# A nanobody against Sesquipedalian, side chain by side chain

How does a protein hold on to a surface where oily and charged groups lie side by side? Burying the oily ones usually pays, but a charge stripped of its water needs a new partner. That was the problem posed by this site on Sesquipedalian, from Anaeramoeba flamelloides, where helices and neighbouring strands carried both kinds of group.

The target sequence was: MSQQTKTKTKNETKTKEGYLFRKKVIGWKKNYFCLNGVNLTFYESRENKKLLGTIDISEAHMLPETDEKNSKHSFILTLHLPGGKSIKVSTDTQFNRDLWMKHIEENQEQTSEEN

The starting nanobody was: QVQLQESGGGLVQAGGSLRLSCAASGRTSIINKVGWFRKAPGKEREFVAAIYMRSGRTYYADSVKGRFAFSRDNAKNTVYLQMNSLKPEDTAVYYCVATEYYLDGSGGPVFNYYWGQGTQVTVSS

Structure prediction before any mutation:
């Protein structure tokens, strides 16, 4: 019932693009992320759109954390995915991490009501 | 500014039931989501279940769907996770996590998370 007059339109899902640091086995790699609906796609860079992966965020569960010991990667967001998988990203400001969280949650809420 | 206290873990035989509690204190009026995660030895931490406090909407990992269910007592700022038909694979330390949400002085969203200390659940065959 969260949308009484609900009809899915492109205006009810948001897009967001930008760089995030993606956690590797050792260290972090800066990659370009694009959220469109429930698809979170990431590329080598904005200029080099070599596709590295696509994540379906419809069943993702986010966990923010703060690492005060790491000024470049202080604001961490883990997306926990089905099958026990996860992806971890970070930003250097809490505002940027939280804005990503807001966009992801908005898109999760809108698309979950359709299915 | 938010403290979480888990309880209700223990040892139970396969097929049995436990009810976990997550009681919140402190600045609880801005908690928007409560979730459970679990960590078993040798495994990565995994999502178990979550409830959005305003809407009441719940989410469950596929491995627990149909067996685990939320309930809550708003007067006590407590959510419960009823765990039925427990299996040895459910053995883990279970952590309650609460999300705090508010707007800062400039109107920007702020999300903070708080963890409980964890409660052990052991399911024997």
């Amino acid at each position: 019932m969260s949308q009484q007059t609900k009809t899915k339109t492109k205006n009810e899902t948001k897009t967001k693009e930008g760089y995030l640091f993606r956690k590797k086995v050792i260290g972090w790699k800066k990659n370009y992320f694009c959220l469109n609906g429930v698809n979170l796609t990431f590329y080598e860079s904005r200029e080099n759109k070599k596709l590295l992966g696509t994540i379906d965020i419809s069943e993702a569960h986010m966990l923010p954390e703060t690492d005060e010991k790491n000024s470049k990667h202080s604001f961490i967001l883990t997306l926990h995915l089905p099958g026990g998988k996860s992806i971890k990203v970070s930003t250097d400001t809490q505002f940027n991490r939280d804005l990503w969280m807001k966009h992801i949650e908005e898109n999760q809420e809108q698309t979950s009501e359709e299915n | 500014q938010v403290q979480l206290q888990e309880s209700g873990g223990g040892l139970v035989q396969a097929g049995g039931s436990l009810r976990l509690s997550c009681a919140a204190s402190g600045r609880t009026s801005i908690i928007n989501k409560v979730g459970w995660f679990r960590k078993a030895p040798g495994k990565e931490r995994e999502f178990v279940a979550a409830i959005y406090m305003r809407s009441g909407r719940t989410y469950y990992a596929d491995s627990v769907k149909g067996r685990f269910a939320f309930s809550r007592d708003n007067a006590k700022n407590t959510v419960y996770l009823q765990m039925n038909s427990l299996k040895p694979e459910d053995t883990a330390v279970y952590y309650c996590v609460a999300t705090e949400y508010y707007l800062d002085g400039s109107g920007g969203p702020v999300f903070n998370y708080y963890w409980g200390q964890g409660t052990q659940v052991t399911v024997s065959s």

None of these binders was made or assayed, so every structure and outcome is computed. Residues are numbered sequentially along each chain, without an antibody scheme.

At the outset, the binder's CDR3 loop lay mainly against the target's helical stretch from Gln94 to Glu105, while its framework met the strand residues His61, Leu63, Glu65 and His80. Each step made one change to the best design so far, which I'll call the incumbent.

## CDR3 and the helical face

The first step put arginine in place of the binder's Phe111. That residue had rested against the target's Asp98, Met101, Lys102 and Glu105, with its backbone hydrogen-bonded to Gln94, Arg97 and Asp98. The predicted grip was greatly loosened, and the change was dropped. No reliable pose emerged, perhaps because a charged group could not replace a ring lying on methionine and the carbon stems of its neighbours.

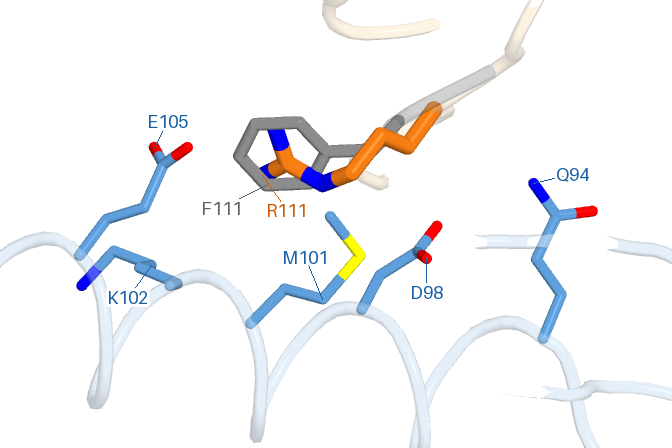
Arginine (orange) in place of Phe111 (gray) is laid onto the earlier pose, with target Gln94, Asp98, Met101, Lys102 and Glu105 in blue. Only one of the repeated predictions is pictured each time, with dashes for its possible hydrogen bonds; a bond that most other predictions lack is treated as absent in the text.

Next came arginine in place of Gly108, which had only grazed the target's Phe95. This made the binder more potent in the prediction, and it became the incumbent. Arg108 lay against Phe95, and the binder's Arg57 gained a hydrogen bond to target Ser112. The long side chain probably covered aromatic surface that glycine could not reach.

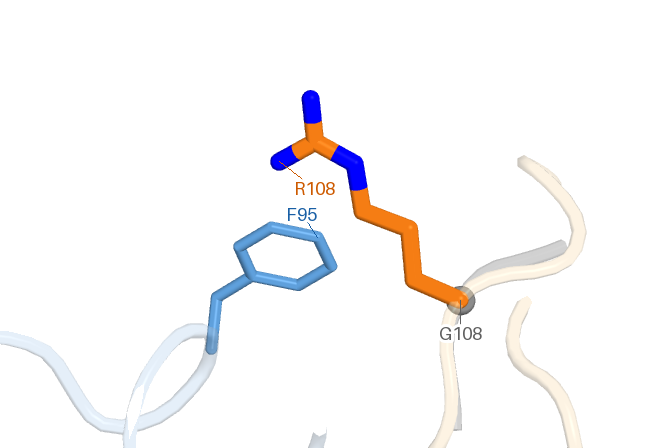
Arginine in place of Gly108, beside target Phe95.

Lysine then went in place of Val110, a residue in faint contact with the target's Gln94 and Asp98. The computed effect was unfavorable for binding, so valine stayed. The lysine found no lasting partner, and the binder's Asn112 lost its hydrogen bond to Gln94. Branched valine may have helped shape the loop.

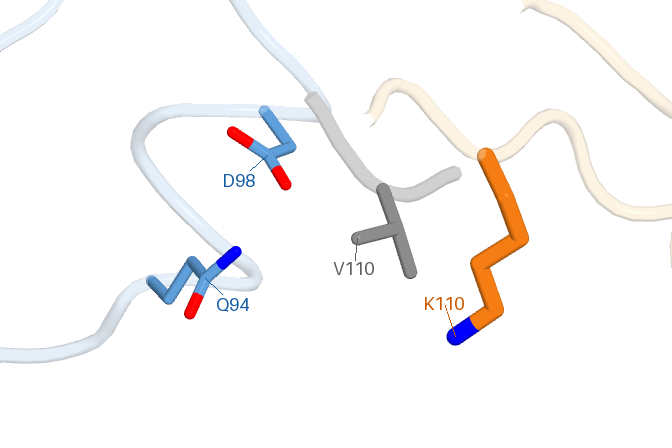
Lysine in place of Val110, with target Gln94 and Asp98.

The binder's Pro109 sat against the target's Leu99 and Lys102. When threonine was introduced in its place, predicted binding weakened, and proline was kept. The pose shifted, and threonine retained only Lys102. Although the binder's Tyr113 reached target Met101, hydrogen bonds were lost from the Phe111 backbone to Gln94 and Asp98, and from Asn112 to Gln94. Proline's ring had plausibly held those neighbours in register.

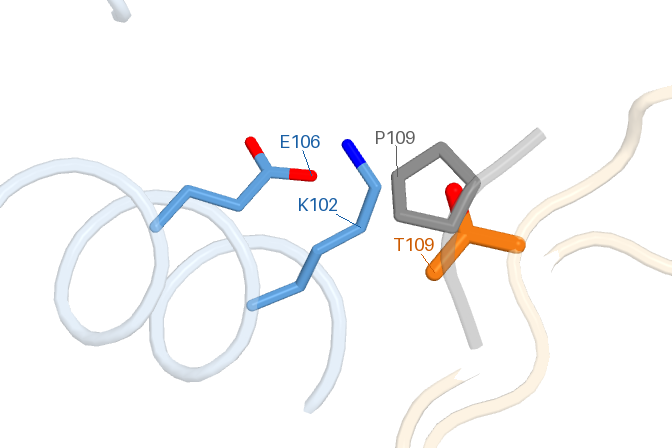
Threonine in place of Pro109, with the old binder laid onto the new pose beside target Lys102 and Glu106.

The binder was then altered with tyrosine in place of Arg108, the residue lying on target Phe95. Its modelled grip was much looser, so arginine remained. Without a trustworthy pose the reason is a guess, but a stiff ring may not have fitted where a flexible chain could.

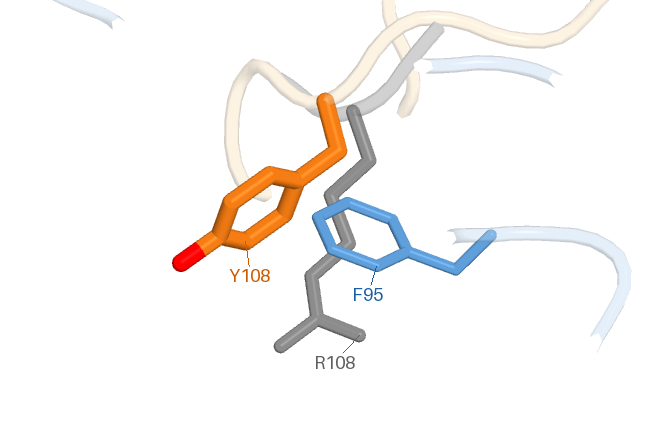
Tyrosine in place of Arg108, with target Phe95.

Another step put proline in place of Phe111, which still touched target Asp98, Met101, Lys102 and Glu105 and bonded through its backbone to Gln94 and Asp98. This was predicted to render the binder far less potent, and it was discarded. No dependable pose was found. Proline lacks both an aromatic face and a backbone amide hydrogen, and either absence could have mattered.

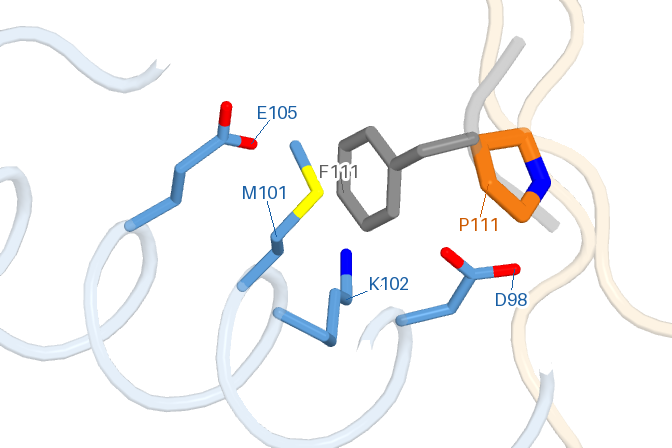
Proline in place of Phe111, with target Asp98, Met101, Lys102 and Glu105.

What about isoleucine in place of Phe111, amid the same contacts? The computed effect on binding was strongly unfavorable, and the incumbent stood. Isoleucine touched only target Lys102 and Glu105, and its backbone made neither hydrogen bond. The binder's Arg57 also let go of Ser112, and Asn112 lost its bond to Gln94. Being hydrophobic was apparently not enough here.

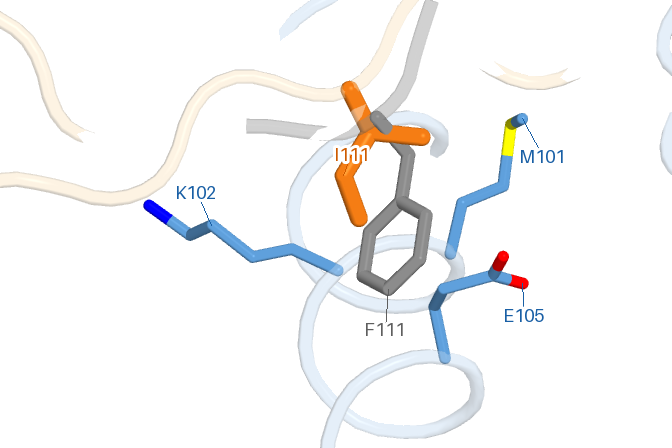
Isoleucine in place of Phe111, with the old binder laid onto the new pose beside target Met101, Lys102 and Glu105.

## Between the helix and the strands

The binder's Lys33 had begun in a salt bridge with target Glu105, but in the incumbent it hydrogen-bonded to the backbone of Met62 instead. When arginine was introduced in place of Lys33, predicted binding improved greatly, giving a new incumbent. Arg33 made both interactions at once, while the binder's Val97 and Thr99 settled against target Leu63 and Pro64, respectively. Arginine's broad guanidinium group donates hydrogen bonds in several directions, which probably let it join strand to helix.

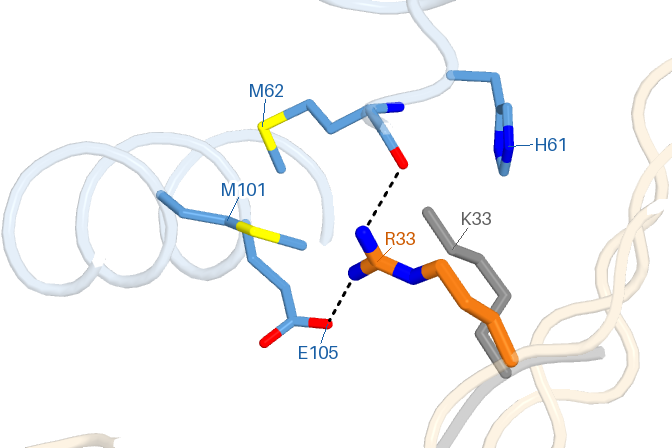
Arginine in place of Lys33, with target His61, Met62, Met101 and Glu105.

Glycine was tried in place of Pro109, the residue against target Leu99 and Lys102. The predicted grip loosened sharply, and proline stayed. Glycine merely brushed Lys102. The binder's Tyr52 gained a hydrogen bond to target Gln108, but the new Val97 and Thr99 contacts vanished, along with the Asn112 bond to Gln94. As with threonine, the likely cost was both packing and loop stiffness.

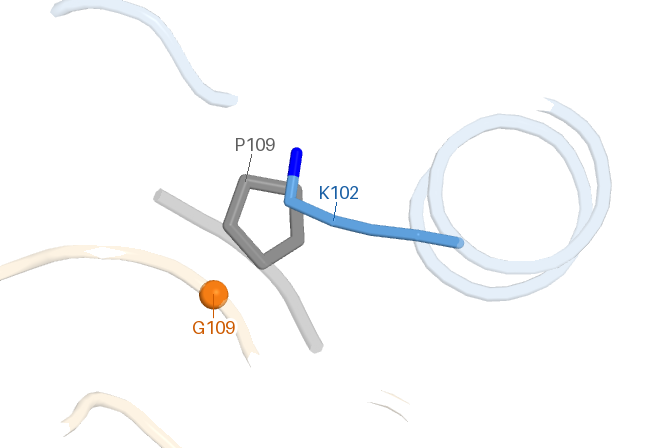
Glycine in place of Pro109, with the old binder laid onto the new pose beside target Lys102.

In CDR2, leucine went in place of Ala50, which touched the target's His61. This left the binder less potent in the model, and it was not kept. Leucine still met His61, but the binder's Tyr59 came away from target Glu59. The extra bulk may have crowded a spot that alanine already filled.

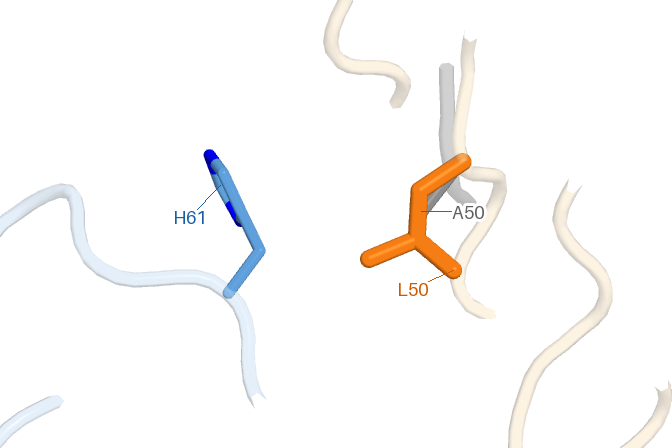
Leucine in place of Ala50, with target His61.

Then came alanine in place of Tyr113, which had leaned on the target's Pro64 and Glu65 and hydrogen-bonded to the backbone of Thr66. The predicted effect was favorable for binding, and the change was carried forward. Alanine scarcely reached target Leu63 and Pro64, but the binder's Phe111 now met Pro64. The binder's Asp62 settled on target Pro82 with a backbone-to-backbone hydrogen bond, giving up its bond to Gly83, and Arg57 lost its bond to Ser112. Removing a large side chain may have let the rest of the interface seat better.

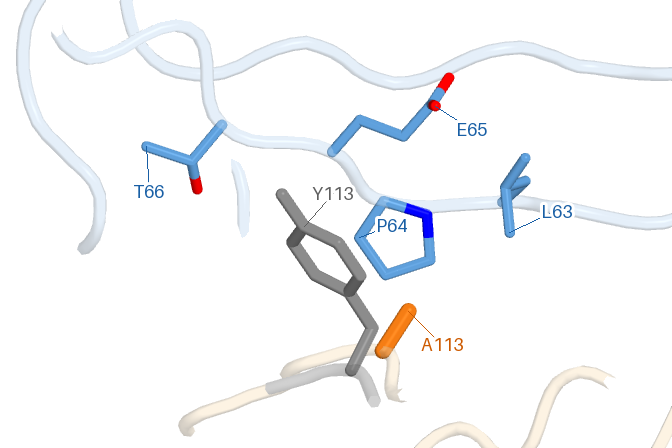
Alanine in place of Tyr113, with target Leu63, Pro64, Glu65 and Thr66.

Phe111 now lay on target Pro64, Asp98, Met101 and Lys102, with its backbone bonded to Gln94, Arg97 and Asp98. When isoleucine was introduced in place of Phe111 in this setting, predicted binding weakened, and the ring was retained. This time the backbone bonds survived, but the side chain reached only Asp98 and Met101. Among other shifts, the binder's Asp62 left Pro82. The shorter, branched shape apparently could not span the patch.

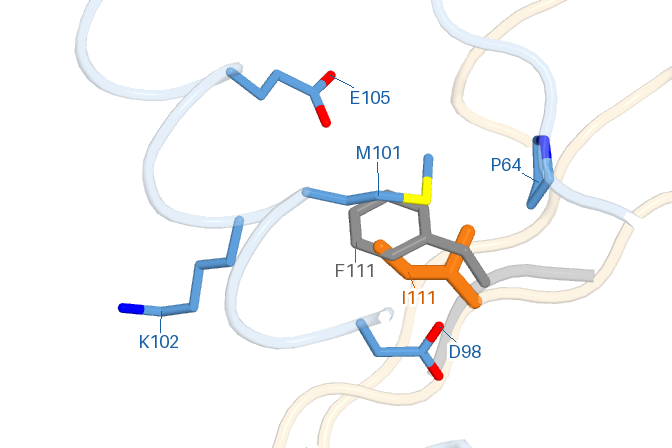
Isoleucine in place of Phe111, with target Pro64, Asp98, Met101, Lys102 and Glu105.

## CDR1 and CDR2 at the rim

The binder was next altered with phenylalanine in place of Arg54, which had no persistent contact with the target. Its predicted grip stayed about as it was, and so the incumbent stood. Phenylalanine found no partner either. Elsewhere, the binder's Tyr52 engaged target His61 while Asp62 traded Pro82 for a bond to Gly83, shifts that may have cancelled out.

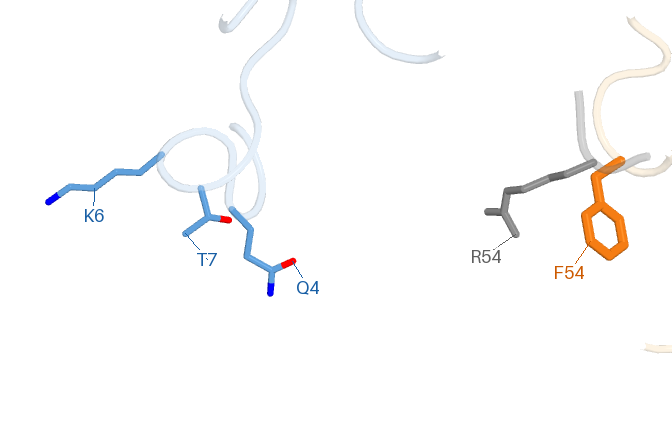
Phenylalanine in place of Arg54, with target Gln4, Lys6 and Thr7.

Leucine followed in place of Arg57, which had formed a salt bridge with target Glu59, bonded to the backbone of Ser58 and touched Ser112. The binder was predicted to be about equally potent, and arginine stayed. Leucine only skimmed Ser112, and the binder's Tyr59 lost target Glu59 and Ala60, while Tyr52 gained His61. That gain may have compensated, or the salt bridge may have been worth little in competition with water.

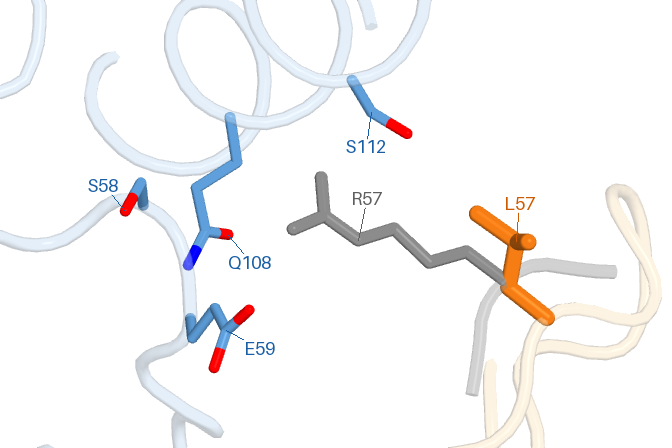
Leucine in place of Arg57, with target Ser58, Glu59, Gln108 and Ser112.

In CDR1, leucine went in place of Ile30, another residue without a regular target partner. The computed effect on binding was neutral, and the change was not adopted. Leucine also stayed unengaged, so its shape probably mattered little. Again the binder's Tyr52 gained His61 and Asp62 lost Pro82.

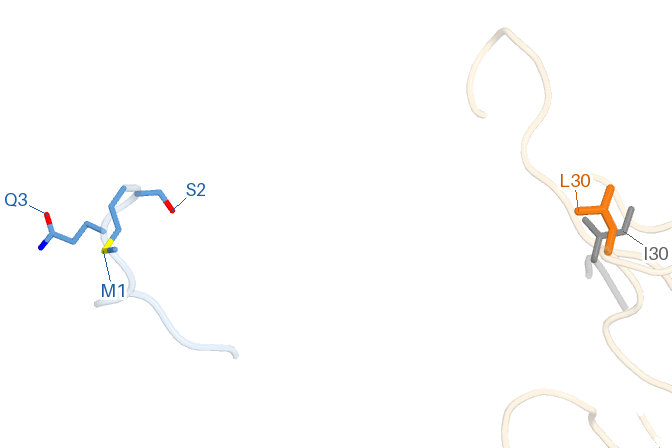
Leucine in place of Ile30, with target Met1, Ser2 and Gln3.

## Around the target's Met101 and Glu105

The binder's Arg33 rested on target His61 while linking the Met62 backbone to Glu105. When leucine was introduced in place of Arg33, predicted binding was greatly weakened, and arginine was kept. Leucine hardly reached His61 and made neither polar interaction, and the binder also lost its bonds to the backbones of target Ser58 and Pro82. Taken with lysine, this suggested a need for both reach and a broad hydrogen-bonding tip.

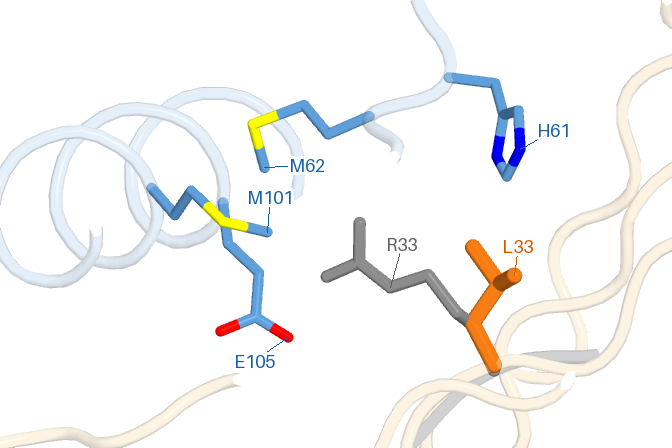
Leucine in place of Arg33, with target His61, Met62, Met101 and Glu105.

The binder was also given methionine in place of Phe111, the ring spanning target Pro64, Asp98, Met101 and Lys102. Its computed grip loosened, and the incumbent remained. Methionine kept Asp98, Met101 and Lys102, but lost Pro64 and the backbone bond to Gln94. The binder's Arg33 also slipped from His61 and Met62. A flexible chain seemed an incomplete substitute for a flat ring.

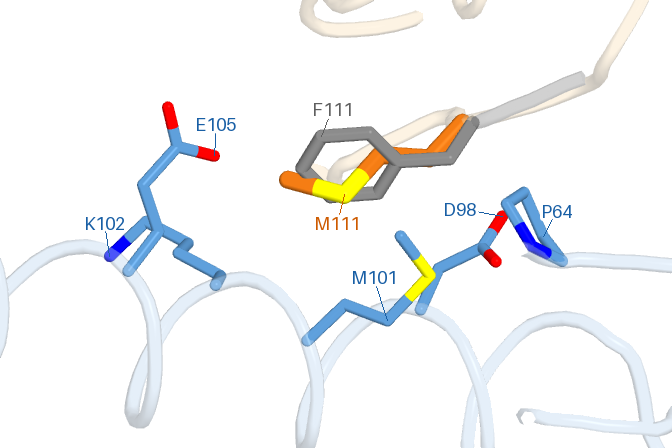
Methionine in place of Phe111, with target Pro64, Asp98, Met101, Lys102 and Glu105.

## The whole interface

The best design carried arginine in place of Lys33, arginine in place of Gly108 and alanine in place of Tyr113. It was predicted to bind far better than the start, and its interface was modelled with confidence.

Its sequence was: QVQLQESGGGLVQAGGSLRLSCAASGRTSIINRVGWFRKAPGKEREFVAAIYMRSGRTYYADSVKGRFAFSRDNAKNTVYLQMNSLKPEDTAVYYCVATEYYLDGSGRPVFNAYWGQGTQVTVSS

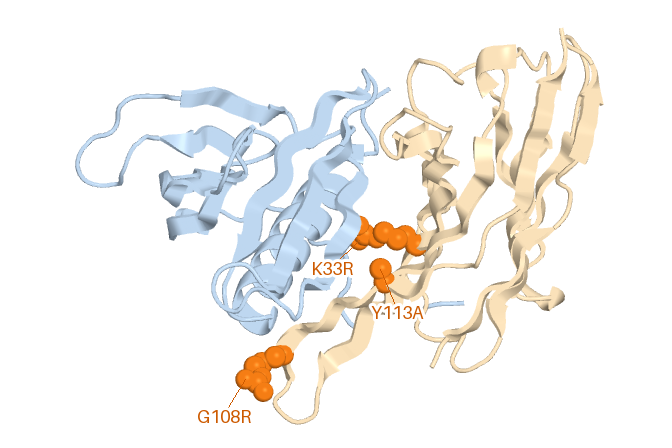
The whole final complex, with the target pale blue, the binder pale orange and the side chains that differ from the start as orange spheres.

So what did this target want from a binder? The predictions favored arginine at position 33, joining the target's Met62 backbone to Glu105. They favored phenylalanine at 111, with its ring reaching from target Pro64 to the helix and its backbone free to hydrogen-bond. Around that ring they preferred proline at 109, valine at 110 and a long, flexible arginine at 108 against target Phe95. Small side chains did better at 50 and 113, facing the strands that the binder's Phe37, Phe47 and Trp115 helped cover, while the changes tried at 30, 54 and 57 made little difference.

The predictions argued against replacing the ring at 111, relaxing the loop at 109, putting leucine at 33 or 50, or introducing tyrosine at 108 or lysine at 110. They also cautioned against judging a residue by its own contacts, since the well-connected Tyr113 was better replaced by alanine.